# Side-chain replacements in a nanobody designed against a clostridial YlxR family protein

The target is a YlxR family protein from Clostridia, or possibly one domain of it: MPRIKKIPKRICVGCKETKNKKEMIRIVRTPDGEVKIDITGKMSGRGAYICRSKECLQTALAGKYLERALQVELPQDLAVDLEKMILGESS

The starting binder is a nanobody (VHH): QVQLQESGGGLVQPGGSLRLSCAASGDVSRIKVMGWYRQSPGKQRELVATISNDGGTYHVYSVKGRFTISRENAKNAWYLQMNSLKPEDTGVYYCHAPLSPKEESWGQGTQVTVSS

Computed backbone of the complex, before any changes:
């Protein structure tokens, strides 16, 4: 068998399923309290993960699951930015 | 299959109100979350509000406090009550149901025009 470095798994806050973290979008609360989309996966802070799907995004928004996971109110633009990423992978 | 049909759009003055309806037919039990989107002239379609089957709701900041998404389970219908309308709310409004990773349903859209 080829030896492949195991990709860490995380729970999607939308669908509550465990998936490879590379398949998801990471949202991070930085040590200084800002909430950002972590494109590189290397930002410091508490992270929450969501599948790259409209269903998971809409479910997480409706249920306040991102706010709960990060223990902070979301910035005004975050939902818009997340949706652009899911819809606009082509730009 | 799931079919969605919007209604309730129209021309309204600033400060006015409209109520959009979305009726679902077909295999409606597959709908776990419903969203209202809008597309303003020259812009991409954007999320406005979403509601899950358990009743949780989300509204984008620009409409929070003015728009209210709701669901009437007995009629397989969803609504967007739009109050205090502004010219920037002008656009085509769509209801949307993501059904699976590869399948989603959109309504045909209903025009909302807010103009003095």
């Amino acid at each position: 068998m080829p030896r492949i470095k195991k990709i860490p798994k995380r729970i999607c806050v939308g669908c509550k399923e465990t998936k490879n973290k590379k398949e998801m979008i990471r949202i991070v609360r930085t040590p200084d309290g800002e909430v950002k989309i972590d494109i590189t996966g290397k930002m410091s802070g508490r992270g929450a993960y969501i599948c790259r799907s409209k269903e998971c995004l809409q479910t997480a928004l409706a249920g306040k699951y991102l706010e709960r996971a990060l223990q902070v109110e979301l910035p005004q633009d975050l939902a818009v930015d997340l949706e652009k990423m899911i819809l606009g992978e082509s730009s | 299959q799931v079919q969605l049909q919007e209604s309730g759009g129209g021309l309204v003055q600033p400060g006015g109100s409209l109520r959009l309806s979305c009726a679902a037919s077909g295999d409606v039990s597959r709908i776990k979350v419903m969203g209202w989107y809008r597309q303003s002239p020259g812009k991409q379609r954007e999320l406005v509000a979403t509601i899950s089957n358990d009743g949780g709701t989300y509204h984008v900041y620009s409409v929070k406090g003015r728009f209210t998404i709701s669901r009437e389970n007995a009629k397989n219908a969803w609504y967007l009550q739009m109050n205090s309308l502004k010219p920037e709310d002008t656009g085509v409004y769509y209801c949307h149901a993501p059904l699976s990773p590869k399948e989603e349903s959109w309504g045909q859209g209903t025009q909302v025009t807010v103009s003095s």

The site is largely helical, running from target Ser53 to Tyr65 and extending to Gln76, Ala79, Glu83 and Lys84. Initially, binder Tyr37, Thr50 and His96 hydrogen-bond to target Gln58, binder Glu104 forms a salt bridge with target Lys54, and binder Tyr58 rests on target Leu61 and Ala79. Numbering is sequential along each chain and follows no antibody scheme.

All structures and outcomes here are computed predictions, untested by experiment. Each mutant of the binder is made from, and compared with, the best design so far, called the working design.

(1) Replacing tyrosine 58 with methionine in CDR2 gives a poorer predicted binder. Methionine still meets target Leu61 but loses Ala79, while binder Thr50 trades its hold on target Gln58 for contact with Ala62. A flexible chain seems to span this hydrophobic patch less well than a ring.

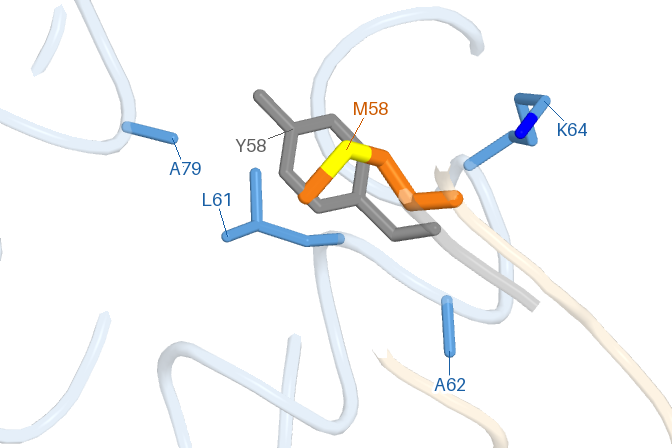
Tyrosine 58 to methionine near target Leu61 and Ala79, with the old side chain gray, the new one orange and target residues blue. Here and below, any dashes link polar atoms that lie close in one sampled model; the description keeps to bonds found in a majority of the models.

(2) The mutant combining glycine 35 to leucine, glycine 56 to methionine and proline 98 to histidine greatly underperforms in silico. It has no reliable pose. The glycines previously grazed target Gln58 and Ala62, respectively, and the proline lay against Glu55, so crowding is plausible, though no single replacement can be blamed.

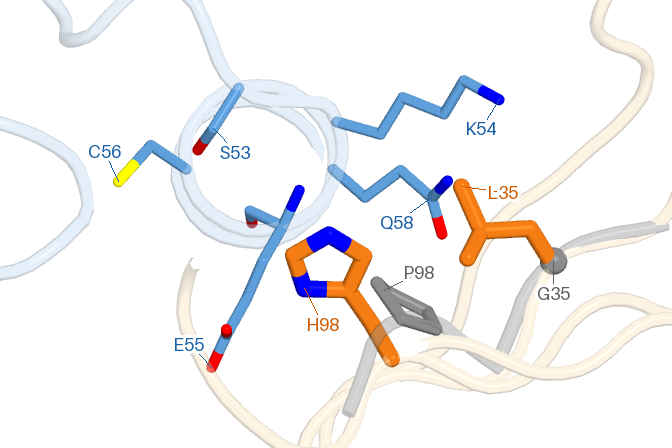
Proline 98 to histidine and glycine 35 to leucine, overlaid on the earlier pose near target Glu55 and Gln58.

(3) With lysine 32 to arginine and methionine 34 to phenylalanine, both in CDR1, the nanobody is more likely to bind, by the model. Arginine forms a salt bridge with target Glu55, which lysine scarcely reached, while position 34 stays marginal to target Gln58. The charge pair may explain the gain, but its effect is not isolated. Both replacements enter the working design.

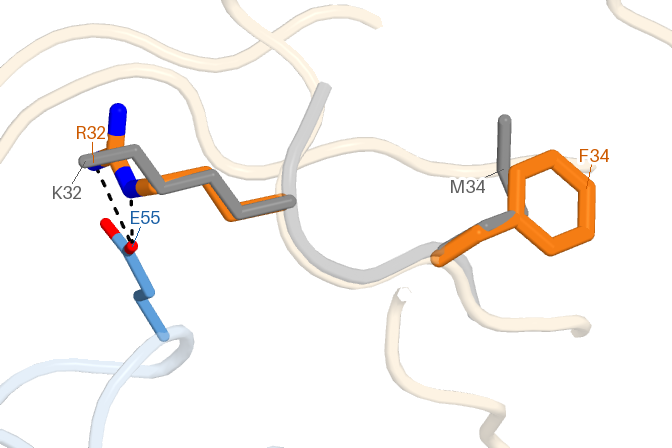
Lysine 32 to arginine and methionine 34 to phenylalanine, with target Glu55.

(4) Changing valine 33 to phenylalanine, phenylalanine 34 to methionine and threonine 57 to asparagine is far inferior by the score. The model cannot place this mutant with confidence. Valine fitted against target Glu55 and Gln58, where a ring may be too large, and the backbone bonds from Thr57 to target Ala62 and Lys64 could also be disturbed.

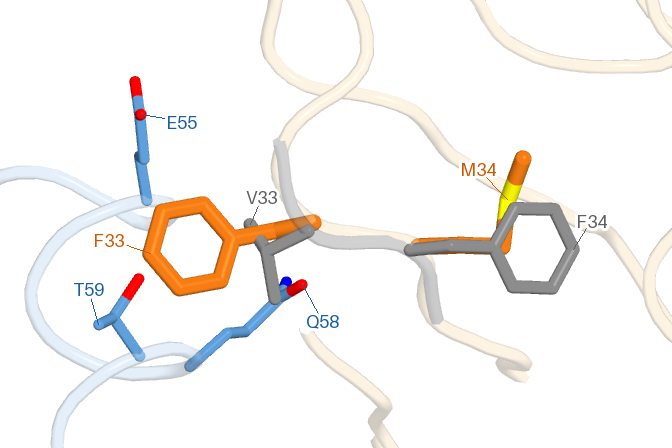
Valine 33 to phenylalanine and phenylalanine 34 to methionine, overlaid on the earlier pose near target Glu55, Gln58 and Thr59.

(5) Tyrosine 58 to tryptophan outperforms the working design in silico and is carried forward. The indole keeps the contacts with target Leu61 and Ala79, probably covering these nonpolar side chains more fully. In the binder framework, Leu47 settles against target Gln58, while Tyr37 loses its packing against target Glu83.

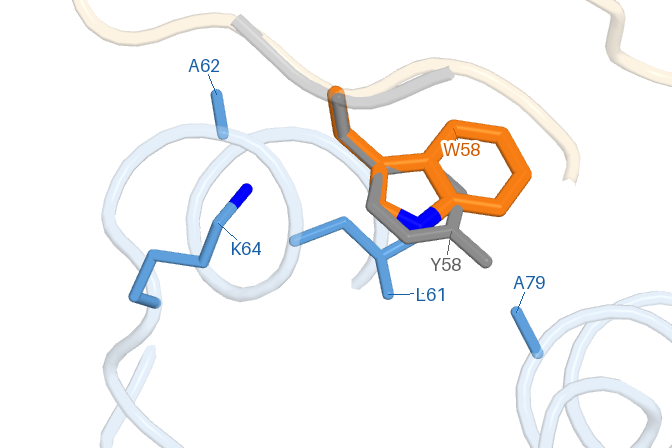
Tyrosine 58 to tryptophan beside target Leu61 and Ala79.

(6) Together, phenylalanine 34 to tyrosine, histidine 96 to glutamine and serine 100 to asparagine make a better predicted binder. In CDR3, glutamine preserves histidine's hydrogen bond to target Gln58 but not its contact with Lys54; the other new side chains only skim the target. Binder Pro98 gains packing against target Lys54 and Gln58, and binder Tyr37 regains it against target Glu83. This closer fit may outweigh the loss of the Arg32 salt bridge and of the Tyr37 bond to target Gln58. All three replacements are kept, their separate contributions unknown.

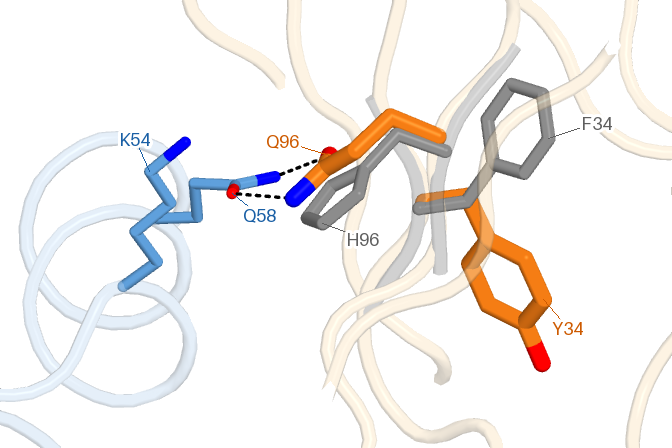
Histidine 96 to glutamine and phenylalanine 34 to tyrosine, with target Lys54 and Gln58.

(7) Arginine 32 to tyrosine leaves the nanobody less likely to bind, by the model. Arginine by now only brushes target Glu55, and tyrosine makes no lasting contact. So small a difference explains little, although a positive charge near the glutamate may help at a distance.

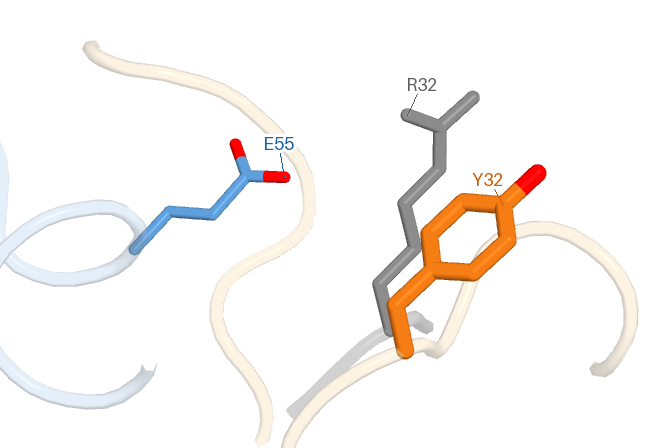
Arginine 32 to tyrosine, with target Glu55.

(8) A much poorer predicted binder results from glycine 35 to tyrosine with proline 98 to leucine. No dependable pose emerges. Proline sat against target Lys54, Glu55 and Gln58, and glycine bordered Gln58, so either larger residue could obstruct the approach to this helix.

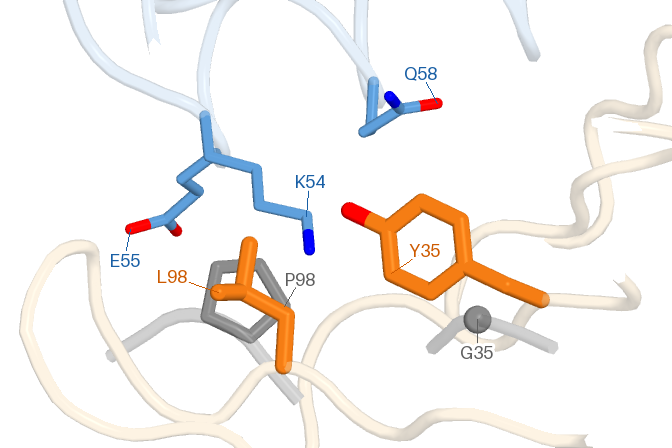
Proline 98 to leucine and glycine 35 to tyrosine, with target Lys54, Glu55 and Gln58.

(9) The combination of valine 33 to asparagine, threonine 57 to tyrosine and glutamine 96 to asparagine underperforms heavily in silico. Binder Asn33 leaves target Glu55 and hydrogen-bonds to Thr59, binder Tyr57 loses the backbone bond to target Lys64, and binder Asn96 still bonds to target Gln58. Burying a polar amide in place of valine may be costly, but the contacts do not clearly account for so large a drop.

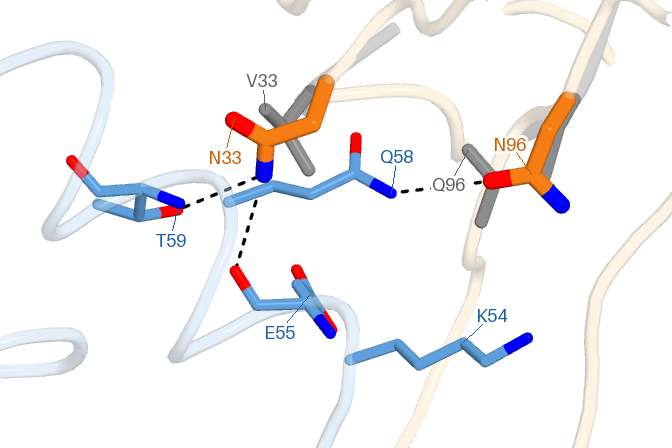
Valine 33 to asparagine and glutamine 96 to asparagine near target Glu55, Gln58 and Thr59.

(10) Tyrosine 34 to valine is about equal by the score and is not retained. Either side chain hardly meets target Gln58. The salt bridge from binder Arg32 to target Glu55 returns without evident benefit, suggesting that it matters little here.

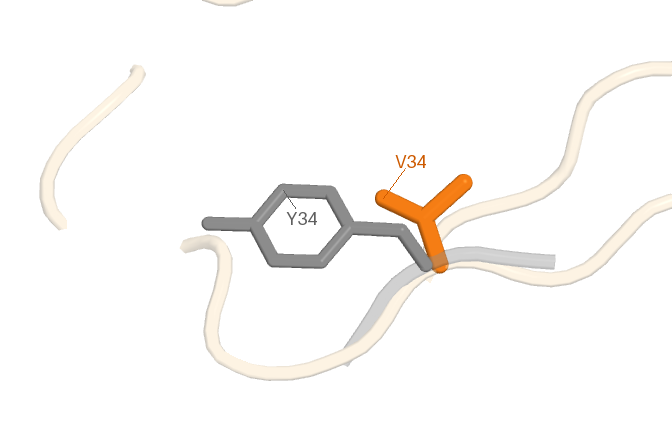
Tyrosine 34 to valine, with no target residue close enough to draw.

(11) By the model, a mutant carrying glycine 56 to arginine, proline 98 to glutamate and leucine 99 to phenylalanine is far less likely to bind. Its placement is uncertain. Glutamate would substitute a negative charge for proline's packing beside target Glu55, while the other replacements add bulk at glancing contacts with target Ala62 and Glu55. Any of these could contribute.

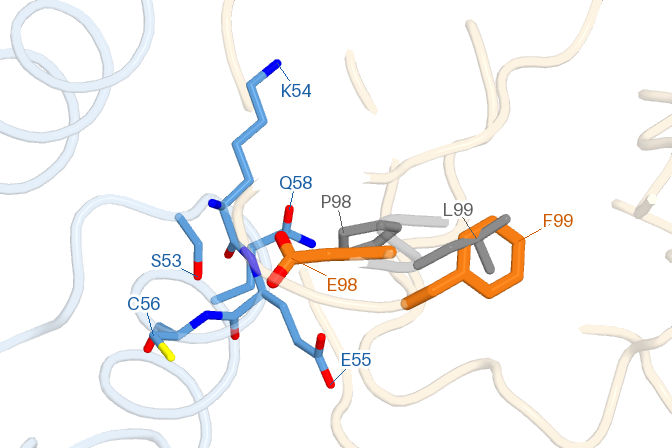
Proline 98 to glutamate and leucine 99 to phenylalanine, overlaid on the earlier pose near target Lys54, Glu55 and Gln58.

(12) Pairing arginine 32 to tyrosine with glycine 35 to arginine is markedly inferior by the score. The old residues lightly touched target Glu55 and Gln58; the mutant finds no convincing pose. Since Tyr32 alone is less damaging, a lack of room at binder position 35 probably adds to the loss.

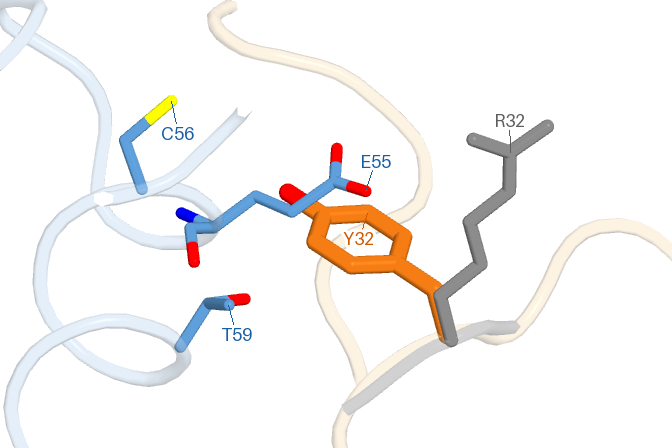
Arginine 32 to tyrosine, overlaid on the earlier pose near target Glu55, Cys56 and Thr59.

(13) Serine 29 to phenylalanine performs much like the working design in silico and is not adopted. Neither residue at this CDR1 position engages the target consistently.

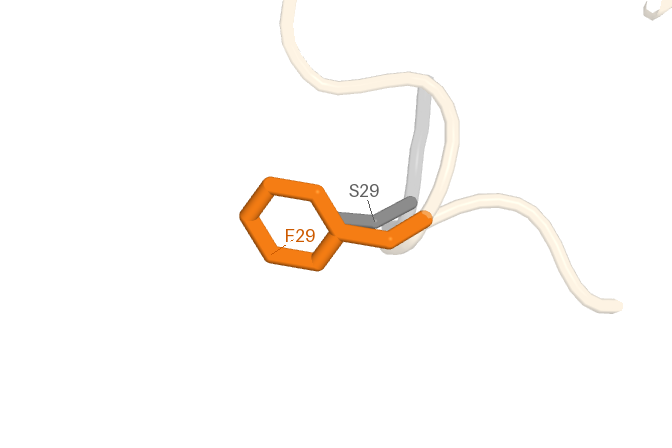
Serine 29 to phenylalanine, with no target residue near enough to show.

(14) Valine 33 to isoleucine, threonine 57 to lysine and proline 101 to methionine yield a comparable predicted binder. Isoleucine adds target Thr59 to valine's contacts. Methionine keeps proline's packing against target Ser53, gains a backbone hydrogen bond there and reaches Cys51 and Cys56. These gains may be offset as binder position 57 loses its bond to target Lys64 and binder Pro98 parts from target Lys54. The working design stands.

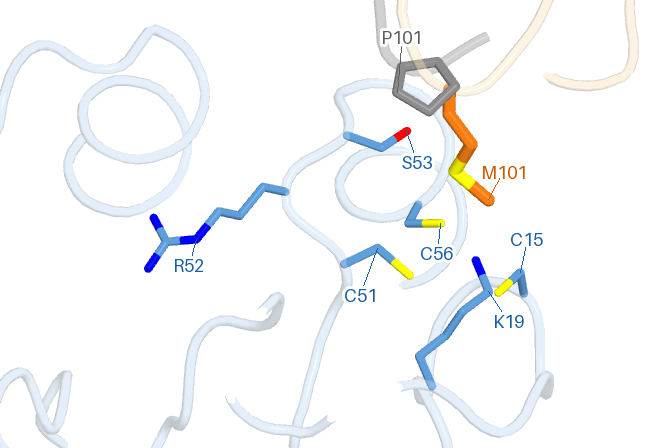
Proline 101 to methionine beside target Cys51, Ser53 and Cys56.

(15) With tryptophan 58 to glutamate and proline 98 to threonine, the mutant severely underperforms in silico. The complex is no longer well defined. A carboxylate should suit target Leu61 and Ala79 poorly compared with the indole, and threonine may not reproduce proline's fit against target Lys54, Glu55 and Gln58.

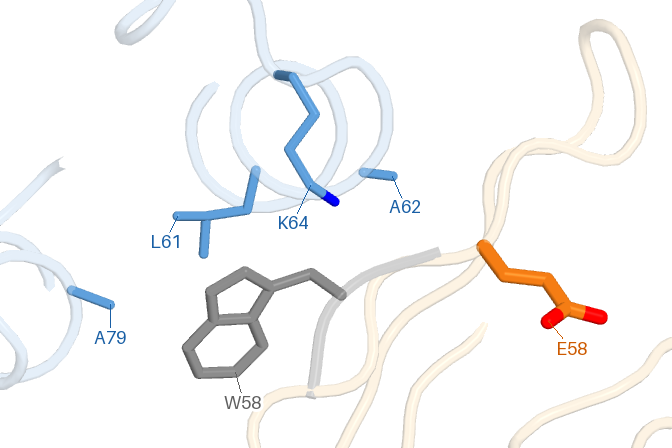
Tryptophan 58 to glutamate, overlaid on the earlier pose near target Leu61 and Ala79.

(16) Returning arginine 32 to lysine leaves the nanobody about as likely to bind, by the model. Both residues just graze target Glu55. Given the result with tyrosine, positive charge may matter more than which side chain supplies it. Arginine stays.

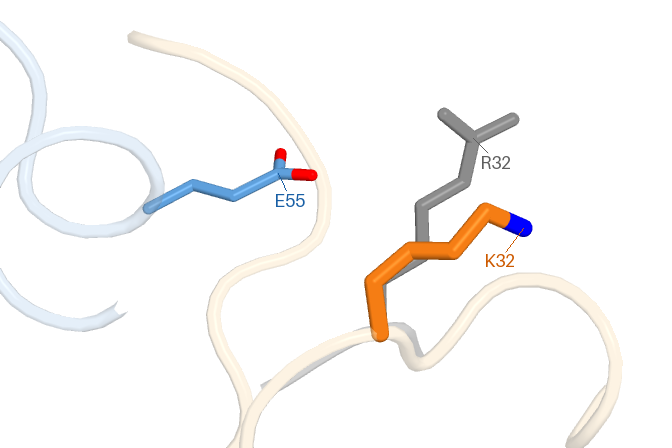
Arginine 32 to lysine, with target Glu55.

(17) Proline 98 to tyrosine is inferior by the score. Tyrosine still lies against target Glu55 and Gln58, and now hydrogen-bonds to Lys54. However, binder Tyr37 abandons target Glu83 for Gln58, binder Val33 loses target Glu55, and binder Thr50 picks up target Ala62. The larger ring appears to shift the surrounding interface unfavorably.

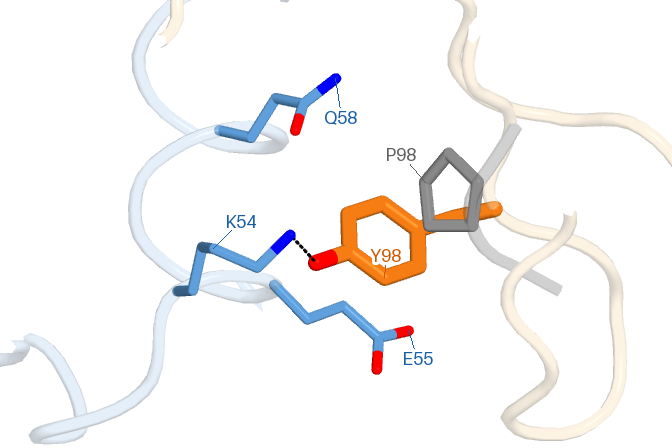
Proline 98 to tyrosine near target Lys54, Glu55 and Gln58, with the old binder overlaid on the new pose.

(18) Aspartate 54 to phenylalanine in CDR2 produces a far poorer predicted binder. No trustworthy pose remains, which aspartate's faint contact with target Tyr65 does not explain. Aspartate often stabilizes turns, so the loop's shape may depend on it.

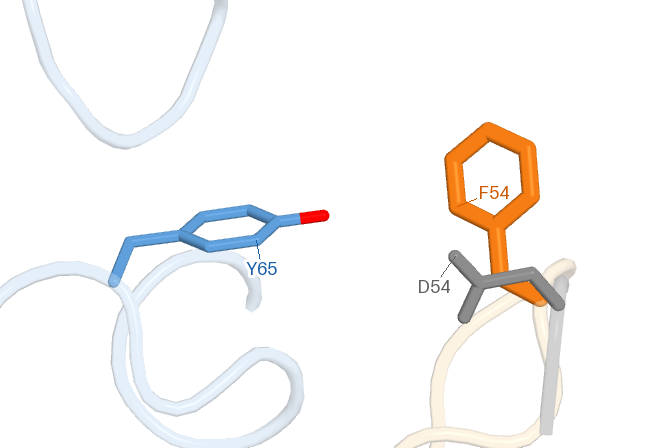
Aspartate 54 to phenylalanine, overlaid on the earlier pose near target Tyr65.

(19) Glycine 56 to serine with proline 101 to aspartate roughly matches the working design in silico and is not kept. Serine sits more closely against target Ala62 than glycine did, but binder Thr57 loses its backbone bond there. Aspartate only skirts target Arg52 and Ser53, giving up proline's packing on the latter. Gains and losses may cancel.

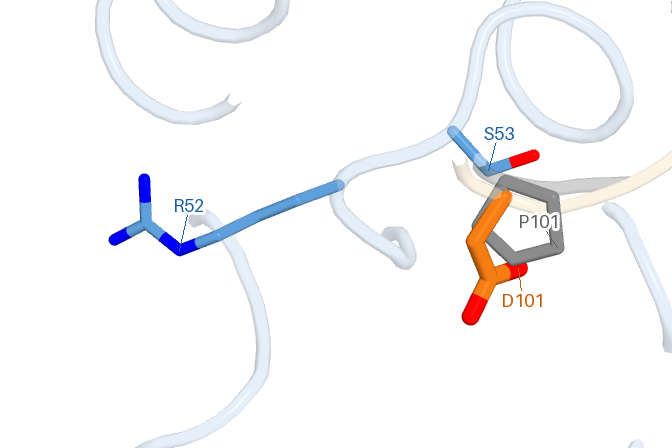
Proline 101 to aspartate beside target Arg52 and Ser53.

The best design overall is mutant 6: QVQLQESGGGLVQPGGSLRLSCAASGDVSRIRVYGWYRQSPGKQRELVATISNDGGTWHVYSVKGRFTISRENAKNAWYLQMNSLKPEDTGVYYCQAPLNPKEESWGQGTQVTVSS

It differs from the start by lysine 32 to arginine, methionine 34 to tyrosine, tyrosine 58 to tryptophan, histidine 96 to glutamine and serine 100 to asparagine. It is a far better predicted binder than the starting nanobody, with a confidently modelled interface.

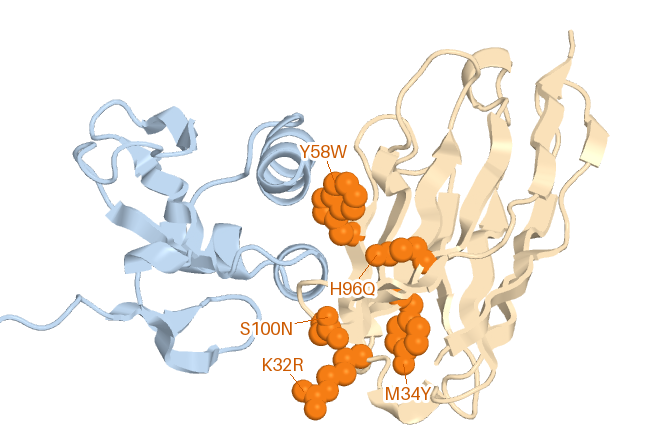
The final complex, with the target pale blue, the binder pale orange and side chains that differ from the start as orange spheres.

Against this target, the predictions favor a large aromatic residue at binder position 58 to cover target Leu61 and Ala79, with tryptophan the best of those tried. Around target Gln58, they favor hydrogen-bonding partners, binder Thr50 and Gln96, alongside nonpolar packing from binder Leu47, Pro98 and a branched residue such as Val33. Binder Tyr37 and Glu104 provide polar anchors to target Glu83 and Lys54, respectively, and binder Thr57 makes backbone bonds with target Ala62 and Lys64. A positive residue seems preferable at binder position 32, whereas positions 29, 34 and 101 tolerate variety.

The predictions disfavor methionine at binder position 58, tyrosine at 32 or 98, and especially phenylalanine at 54. Bulky residues at 35 or 56, phenylalanine or asparagine at 33, glutamate at 58 and the other replacements tried for Pro98 also look best avoided, although that evidence comes only from combined mutants.